# Substitutions in a minibinder against the ribonuclease P protein

The target was the protein component of ribonuclease P from Actinomycetota.

Target sequence: MVVLVAPGSGTTAFVAGRRIGGAVHRNRARRILKAAWREVGTRAREGYDIAFVARGAIRGSKTQDLVAEMEELLTRAGVMGA

Starting binder sequence: SFDEIIDLQTDVAIEYLDAVDTESSEERQIFTRIFIRALKGMLGFPNSIAFDIDEEYSPEEREEARKEVKEILSQ

In silico complex, binder last:
């Protein structure tokens, strides 16, 4: 996935592009990104707007795979708490 | 280096351009706002964008993305 971070009020966006496939696949991609954020976001610092962009590999991925990736990326971005 | 930052901005812009037109008007507006702010933030705070990119992009995709980045940063 791609993670975009900016200072903000805590707005999130969950995005799936043409590389994902049709509407069914894009809807699933958004759902599992949201599910991963529900778990990871409990440990995230406040004060950031974050966009999560699904990539084509997400079609073969499970929610727990995305949780691990999302936490790593947000840690590199400085969003995760201690 | 500036070259590494520009390459990262270009790769992120490719992903943005792939996704921006597949979203509803409201989600697209939120996404675009975050993208522009994150992109500009890399000039002052290089940790505003994080991703794991393992795909190769075509020269055409990179060139189109470079134009988009230049337009955004020129404002």
């Amino acid at each position: 996935m791609v993670v975009l971070v900016a200072p903000g009020s805590g707005t999130t966006a969950f995005v799936a592009g043409r590389r994902i496939g049709g509407a069914v696949h894009r809807n699933r991609a958004r759902r599992i990104l949201k599910a991963a954020w529900r778990e990871v976001g409990t440990r995230a610092r406040e004060g950031y707007d974050i966009a999560f962009v699904a990539r084509g590999a997400i079609r073969g991925s499970k929610t727990q795979d995305l949780v691990a990736e999302m936490e790593e990326l947000l840690t590199r971005a400085g969003v995760m708490g201690a | 280096s500036f070259d590494e930052i520009i390459d990262l901005q270009t790769d992120v812009a490719i992903e943005y351009l792939d996704a921006v037109d597949t979203e509803s008007s409201e989600e697209r507006q939120i996404f675009t706002r975050i993208f522009i702010r994150a992109l500009k933030g890399m000039l002052g705070f290089p940790n505003s964008i994080a991703f794991d990119i393992d795909e190769e992009y075509s020269p055409e995709e990179r060139e189109e993305a470079r134009k988009e980045v230049k337009e955004i940063l020129s404002q």

All structures, and all judgments of whether a change strengthened or weakened binding, were computed rather than measured.

## Ile14Leu, Glu27Trp, Ser48Arg and Ile53Pro

Binder Glu27 lay against target Ala13 and hydrogen-bonded to the backbone of target Phe14, while Ser48 paired backbones with target Val5. Binder Ile14 and Ile53 only grazed target Arg19 and Arg55, respectively. With these substitutions, predicted binding worsened greatly, and the starting sequence remained the working design.

Trp27 rested on target Thr12, Ala13 and Phe14 without the hydrogen bond, whereas Arg48 kept its backbone pairing. The lost bond, or a loop constrained by proline, may have contributed.

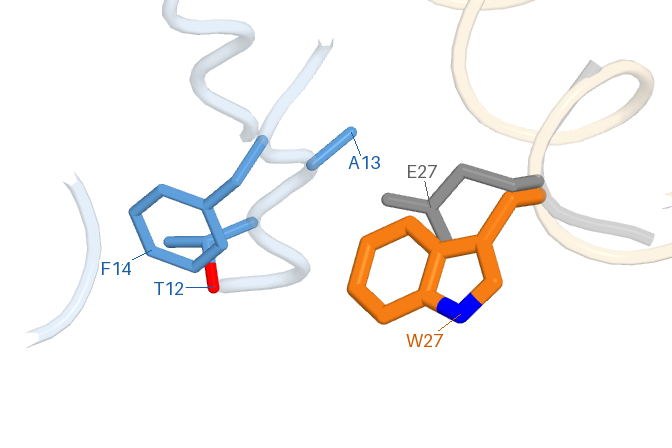
Glu27Trp beside target Thr12, Ala13 and Phe14, with the old side chain gray, the new one orange and target residues blue. Only one of the repeated predictions is pictured each time, with dashes for its possible hydrogen bonds; only those that persist from model to model count as bonds in the text.

## Glu15Thr, Ala19Met, Ile49Trp and Phe51Ala

Binder Glu15 and Phe51 contacted target Val2, Ile49 met target Leu4, and Ala19 brushed target Val15, Gly17 and Val53. So edited, the binder was expected to bind much less strongly, and the variant was discarded.

Met19 settled against target Val15 and Val53, and Thr15 hydrogen-bonded to target Arg55. However, binder Asp18 lost its hydrogen bonds to the backbone of target Arg18 and Arg19, suggesting that added bulk next door had displaced it.

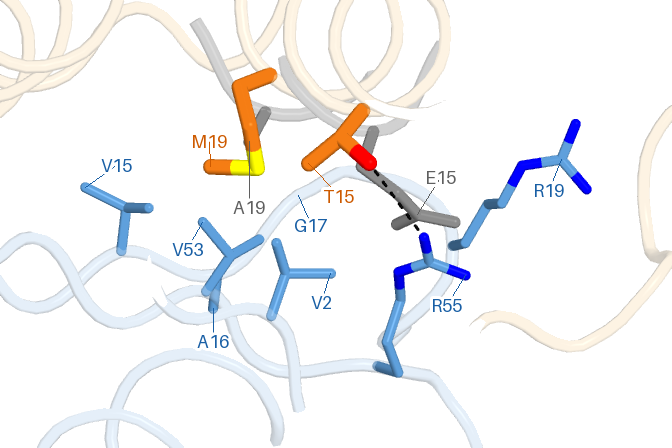
Ala19Met and Glu15Thr near target Val2, Val15, Val53 and Arg55.

## Tyr57Glu and Glu61Gln

Binder loop residue Tyr57 leaned on target Arg19, with which Glu61 in the third helix formed a salt bridge. Compared with the working design, the pair was predicted to reduce affinity sharply and was not retained.

Glu57 made no lasting contact, and Gln61 scarcely reached the arginine. Removing both an aromatic surface and a well-placed counter-charge probably explained the decline.

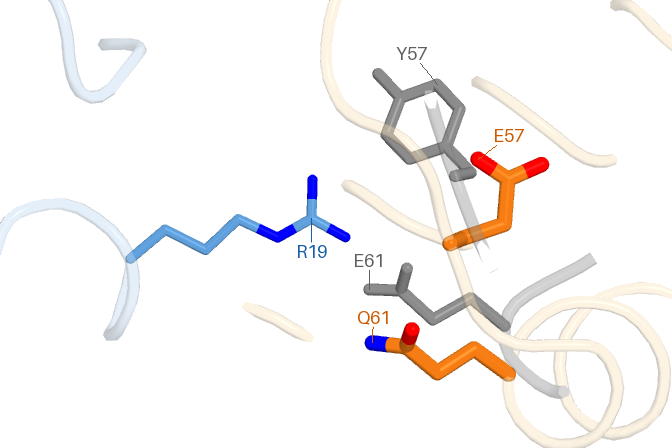
Tyr57Glu and Glu61Gln beside target Arg19.

## Ser48Ala and Asp52Asn

In the binder's long loop, Ser48 and Asp52 bonded through their backbones to target Val5 and Arg55, respectively. Asp52 also sat near the like-charged target Glu69. The modelled interface was more stable after these substitutions, and the variant became the working design.

The backbone bonds persisted, and Asn52 added a hydrogen bond to target Arg76. Elsewhere, binder Val12 reached target Leu4, and the backbone of Leu17 bonded to target Arg18. The neutral amide plausibly relieved charge repulsion, although its effect was not separated from that of Ala48.

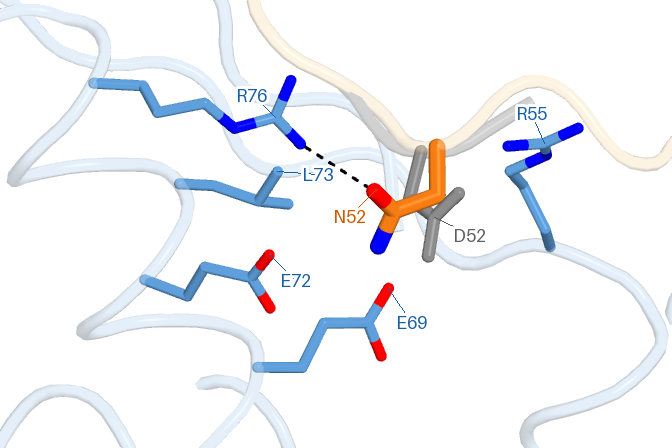
Asp52Asn among target Arg55, Glu69 and Arg76.

## Glu15Asp, Phe31Met, Arg33Asn and Tyr57His

Phe31, in the binder's second helix, covered target Leu4, Val15, Ala51 and Val53. Binder Glu15 contacted target Val2 and Arg19, while Arg33 and Tyr57 made only marginal contact in this model. The predicted effect on binding was unfavorable, and the working design stood.

Met31 reached only target Val15, and Asp15 formed its salt bridge with target Arg55 instead of Arg19. A flexible methionine may have covered the hydrophobic strands less well than a broad ring.

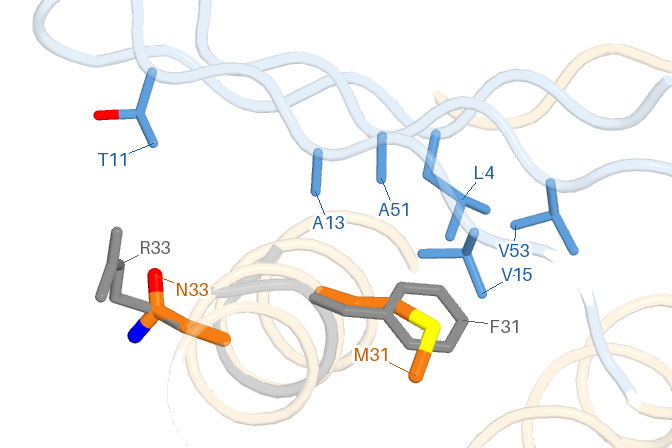
Phe31Met and Arg33Asn near target Leu4, Thr11, Val15, Ala51 and Val53.

## Gln9Met and Gly41Arg

Neither Gln9 in the binder's first helix nor Gly41 in its second touched the target consistently. The substitutions were predicted to yield a better binder and were carried forward.

Met9 stayed out of contact, but Arg41 hydrogen-bonded to the backbone of target Val5 and lay along target Ala6 and Pro7. Binder Phe45 replaced Asn47 against target Ala77, while Phe31 left target Leu4. Arginine's reach offered the likeliest explanation, though neither substitution was tested alone.

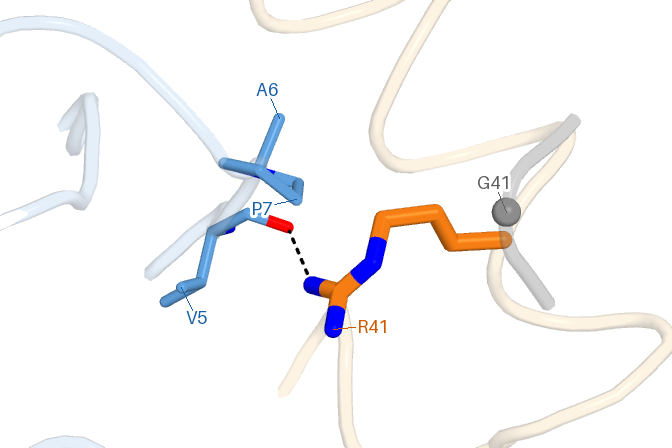
Gly41Arg beside target Val5, Ala6 and Pro7.

## Phe45Arg and Tyr57Met

Binder loop residues Phe45 and Tyr57 rested on target Ala77 and Arg19, respectively. Computed binding deteriorated greatly when both were replaced, and the variant was dropped.

The binder could not be placed reliably, so new contacts were unknown. Loss of aromatic packing, or a positive charge introduced near target Arg76, may have been responsible.

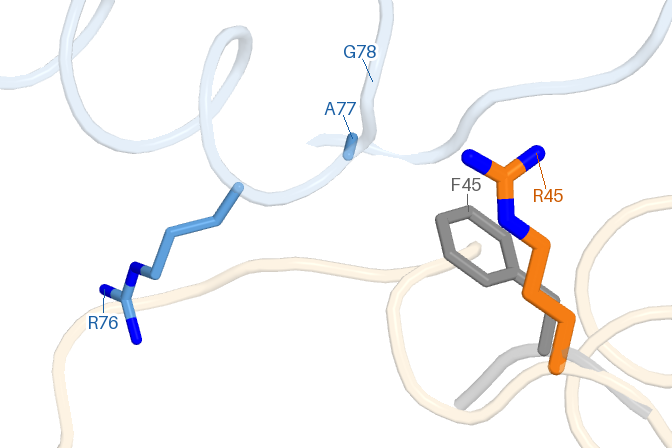
Phe45Arg near target Arg76, Ala77 and Gly78.

## Phe45Ile and Phe51Val

Binder Phe45 met target Ala77, and Phe51, farther along the loop, met target Val2. With smaller, branched side chains at both positions, the binder was expected to bind less strongly, so the phenylalanines were kept.

Ile45 had no persistent partner, while Val51 still contacted target Val2 and gained a backbone hydrogen bond to target Arg76. Binder Asp54 lost its salt bridge to target Arg55. New polar contacts apparently did not offset these losses.

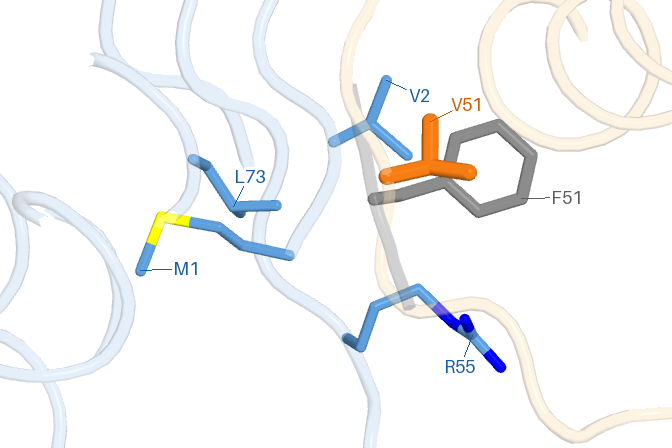
Phe51Val among target Met1, Val2, Arg55 and Leu73.

## Leu17Phe, Ala38Ile, Phe45Trp and Phe51Met

Binder Leu17 skimmed target Arg18, while Ala38, Phe45 and Phe51 contacted target Leu4, Ala77 and Val2, respectively. Relative to the working design, this set was predicted to lower affinity severely and was rejected.

No dependable bound arrangement emerged. Crowding by Ile38 or Trp45 was conceivable, but no contacts were available to establish a cause.

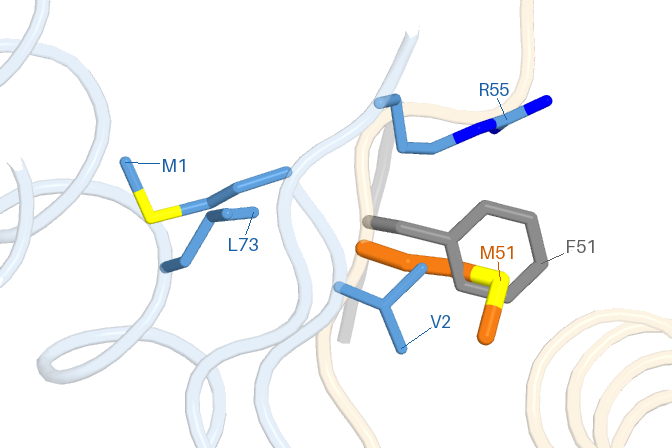
Phe51Met near target Met1, Val2, Arg55 and Leu73.

## Glu27Gln and Phe45Ala

Glu27, in the binder's second helix, engaged target Ala13 and the Phe14 backbone, and binder Phe45 covered target Ala77. The modelled interface was less stable after the substitutions, and neither was adopted.

Gln27 only brushed the target strand, and Ala45 made no sustained contact. Binder Asn47 moved onto target Ala77, perhaps an inadequate replacement for the ring, although the missing carboxylate could also have mattered.

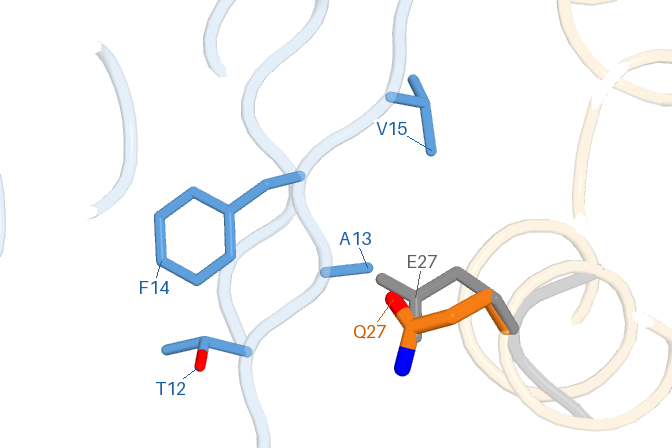
Glu27Gln beside target Thr12, Ala13, Phe14 and Val15.

## Val12Arg and Ala38Gly

Binder Ala38 sat against target Leu4, which Val12 touched lightly from the first helix. The computed effect on binding was strongly unfavorable, leaving the working design unchanged.

The complex was too uncertain to show contacts. Arginine may have suited this nonpolar patch poorly, while glycine removed a packing methyl group and may have loosened the second helix.

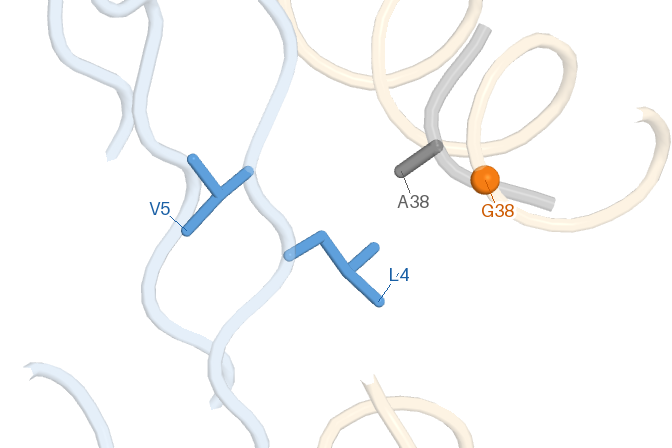
Ala38Gly beside target Leu4 and Val5.

## Asp18Glu, Thr22Ser, Arg41Gln and Ala50Ser

All these binder residues hydrogen-bonded to the target backbone: Asp18 at target Arg18 and Arg19, Thr22 at target Ala16, Arg41 at target Val5, and Ala50 at target Val3. The variant was predicted to be a much poorer binder and was set aside.

Its position on the target was unresolved. Hydrogen bonds depend on precise reach, so even chemically mild changes may have been disruptive in combination.

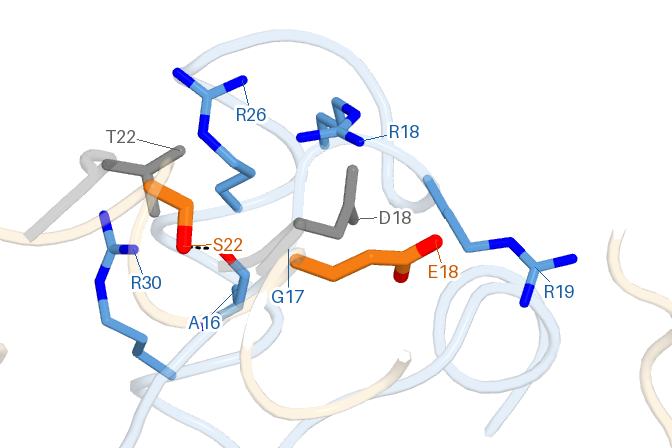
Asp18Glu and Thr22Ser near target Ala16, Gly17, Arg18, Arg19 and Arg26.

## Ala50Leu and Asp54Trp

Binder Ala50 paired backbones with target Val3 and touched target Leu73, while Asp54 formed a salt bridge with target Arg55. Predicted binding fell steeply with these substitutions, and they were not kept.

Leu50 preserved the old contacts and extended to target Arg76 and Ala77, but binder Phe45 lost its place on that alanine. Trp54 hardly met target Arg55. Leucine may have displaced a useful neighbor while tryptophan sacrificed a charge pair.

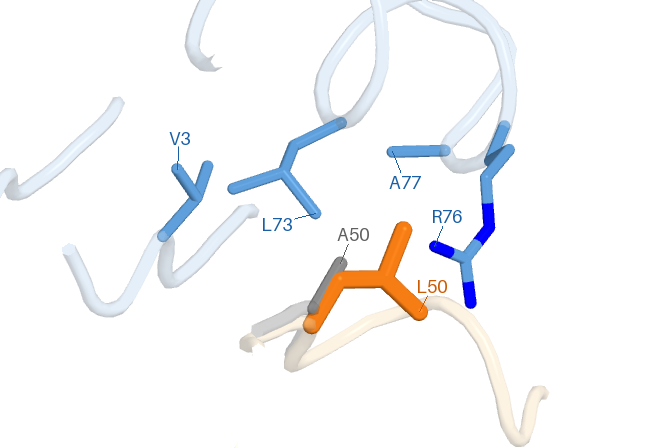
Ala50Leu among target Val3, Leu73, Arg76 and Ala77.

## Ile34Val and Phe51Tyr

Ile34, in the binder's second helix, nestled against target Leu4, Asp49, Ile50 and Ala51, and binder Phe51 touched target Val2. The edited binder was expected to hold the target less tightly and was not carried forward.

Val34 no longer reached target Ile50, Tyr51 stayed on target Val2, and binder Glu15 lost a salt bridge to target Arg55. The shorter valine plausibly left looser packing, though the added tyrosine hydroxyl could have contributed.

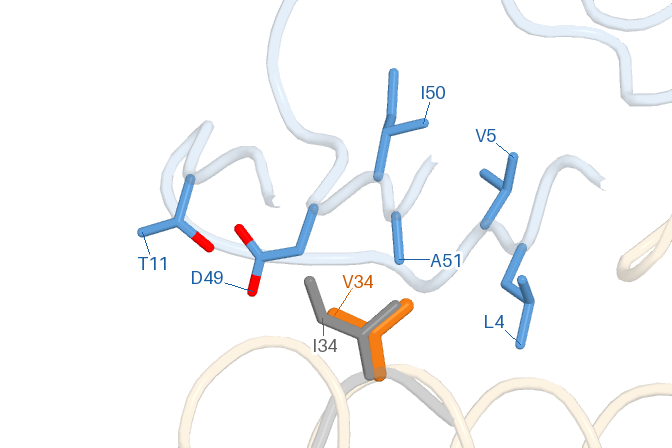
Ile34Val against target Leu4, Asp49, Ile50 and Ala51.

## Asp3Glu, Glu23Met, Glu27Asp and Ala50Pro

Binder loop residue Glu23 touched target Val15, bonded to the target Ala16 backbone and formed a salt bridge with target Arg30. Glu27 engaged target Ala13 and Phe14, Ala50 paired with target Val3, and Asp3 had no regular partner. Together, the substitutions were predicted to reduce affinity greatly and were discarded.

No trustworthy complex was obtained. Proline lacks an amide hydrogen and restricts the backbone, making disrupted pairing with target Val3 a reasonable but unproven explanation.

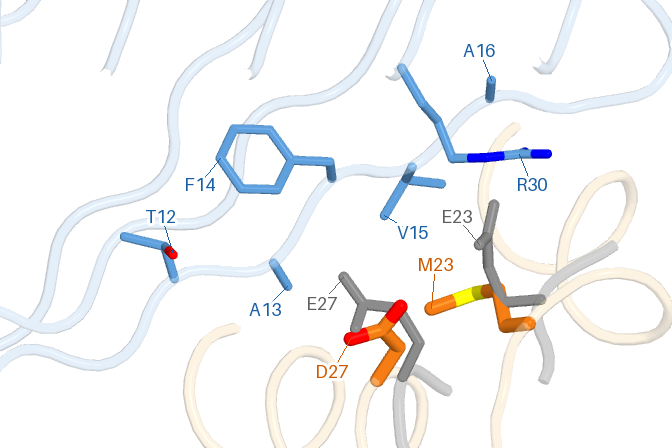
Glu23Met and Glu27Asp near target Ala13, Phe14, Val15, Ala16 and Arg30.

## Ile6Leu, Asp11Thr, Glu23Met and Pro59Glu

Binder Glu23 engaged target Val15, Ala16 and Arg30. Ile6 and Asp11 in the binder's first helix and Pro59 in its third had no stable target contacts. The resulting interface was predicted to be more stable, and the variant became the working design.

Met23 kept only the packing against target Val15, and the other new residues remained off the interface. Binder Val12 regained target Leu4 and Glu55 bonded to the target Gly56 backbone, but Glu27 lost its contacts and Glu15 its salt bridge to target Arg55. The contacts did not clearly explain the gain.

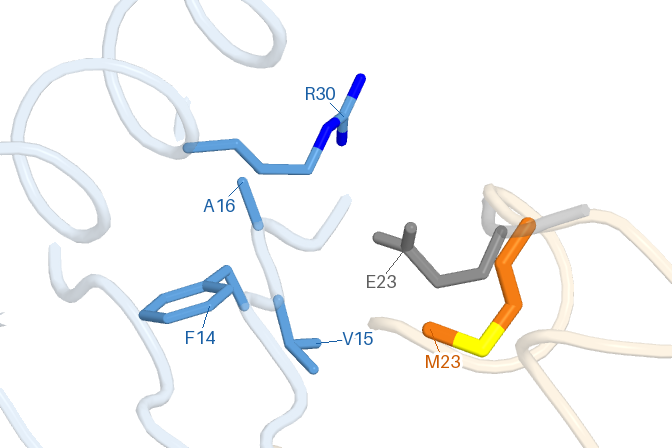
Glu23Met beside target Phe14, Val15, Ala16 and Arg30.

## Arg41Gln and Ala48Ser

Binder Arg41 and Ala48 both bonded to the backbone of target Val5, and Arg41 also lay along target Ala6 and Pro7. The predicted effect of replacing them was strongly unfavorable, and the working design was retained.

Ser48 maintained the backbone pairing, but Gln41 merely grazed that segment. Binder Phe45 and Ile49 also lost contact with target Ala77 and Leu4, respectively. Glutamine was probably too short to replace arginine, although serine may have helped unsettle the loop.

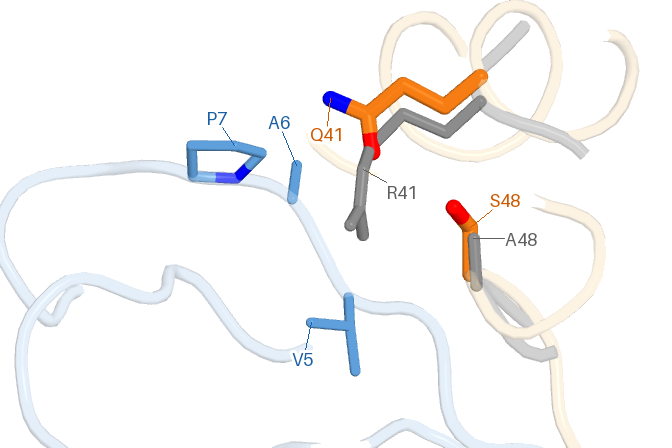
Arg41Gln and Ala48Ser beside target Val5, Ala6 and Pro7.

## The final design

The best design combined Ile6Leu, Gln9Met, Asp11Thr, Glu23Met, Gly41Arg, Ser48Ala, Asp52Asn and Pro59Glu. It was predicted to bind far better than the starting design, and its interface was modelled with confidence.

Final binder sequence: SFDEILDLMTTVAIEYLDAVDTMSSEERQIFTRIFIRALKRMLGFPNAIAFNIDEEYSEEEREEARKEVKEILSQ

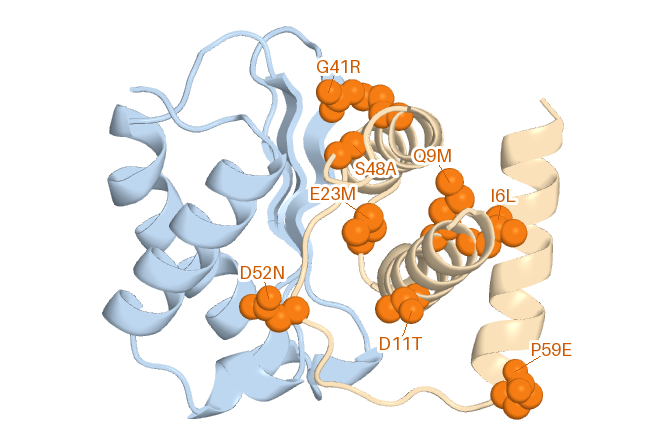
The final complex, with the target pale blue, the binder pale orange and side chains that differ from the start as orange spheres.

## What the predictions favored

The predictions favored hydrophobic cover for the target's strands: binder Phe31 over target Val15, Ala51 and Val53, Phe51 on target Val2, and Val12, Ile34, Phe35, Ile49 and a small Ala38 around target Leu4. They also favored hydrogen bonds to the target backbone, supplied by binder Asp18 and Thr22, long arginines at 37 and 41, and the main chain of alanines at 48 and 50.

Preferred charge depended on location. Acidic binder residues at 15, 18, 54, 55 and 61, together with Tyr57, complemented target Arg18, Arg19 and Arg55. Neutral Asn52 appeared to suit the neighborhood of target Glu69, and binder position 23 did not require its salt bridge.

Variants fared worse in the predictions when they replaced the binder's aromatics at 31, 45, 51 or 57, altered Glu27, shortened Ile34 or Arg41, resized Ala38, or put bulk or proline at 50. Because every variant combined substitutions, these preferences for individual positions remained inferences.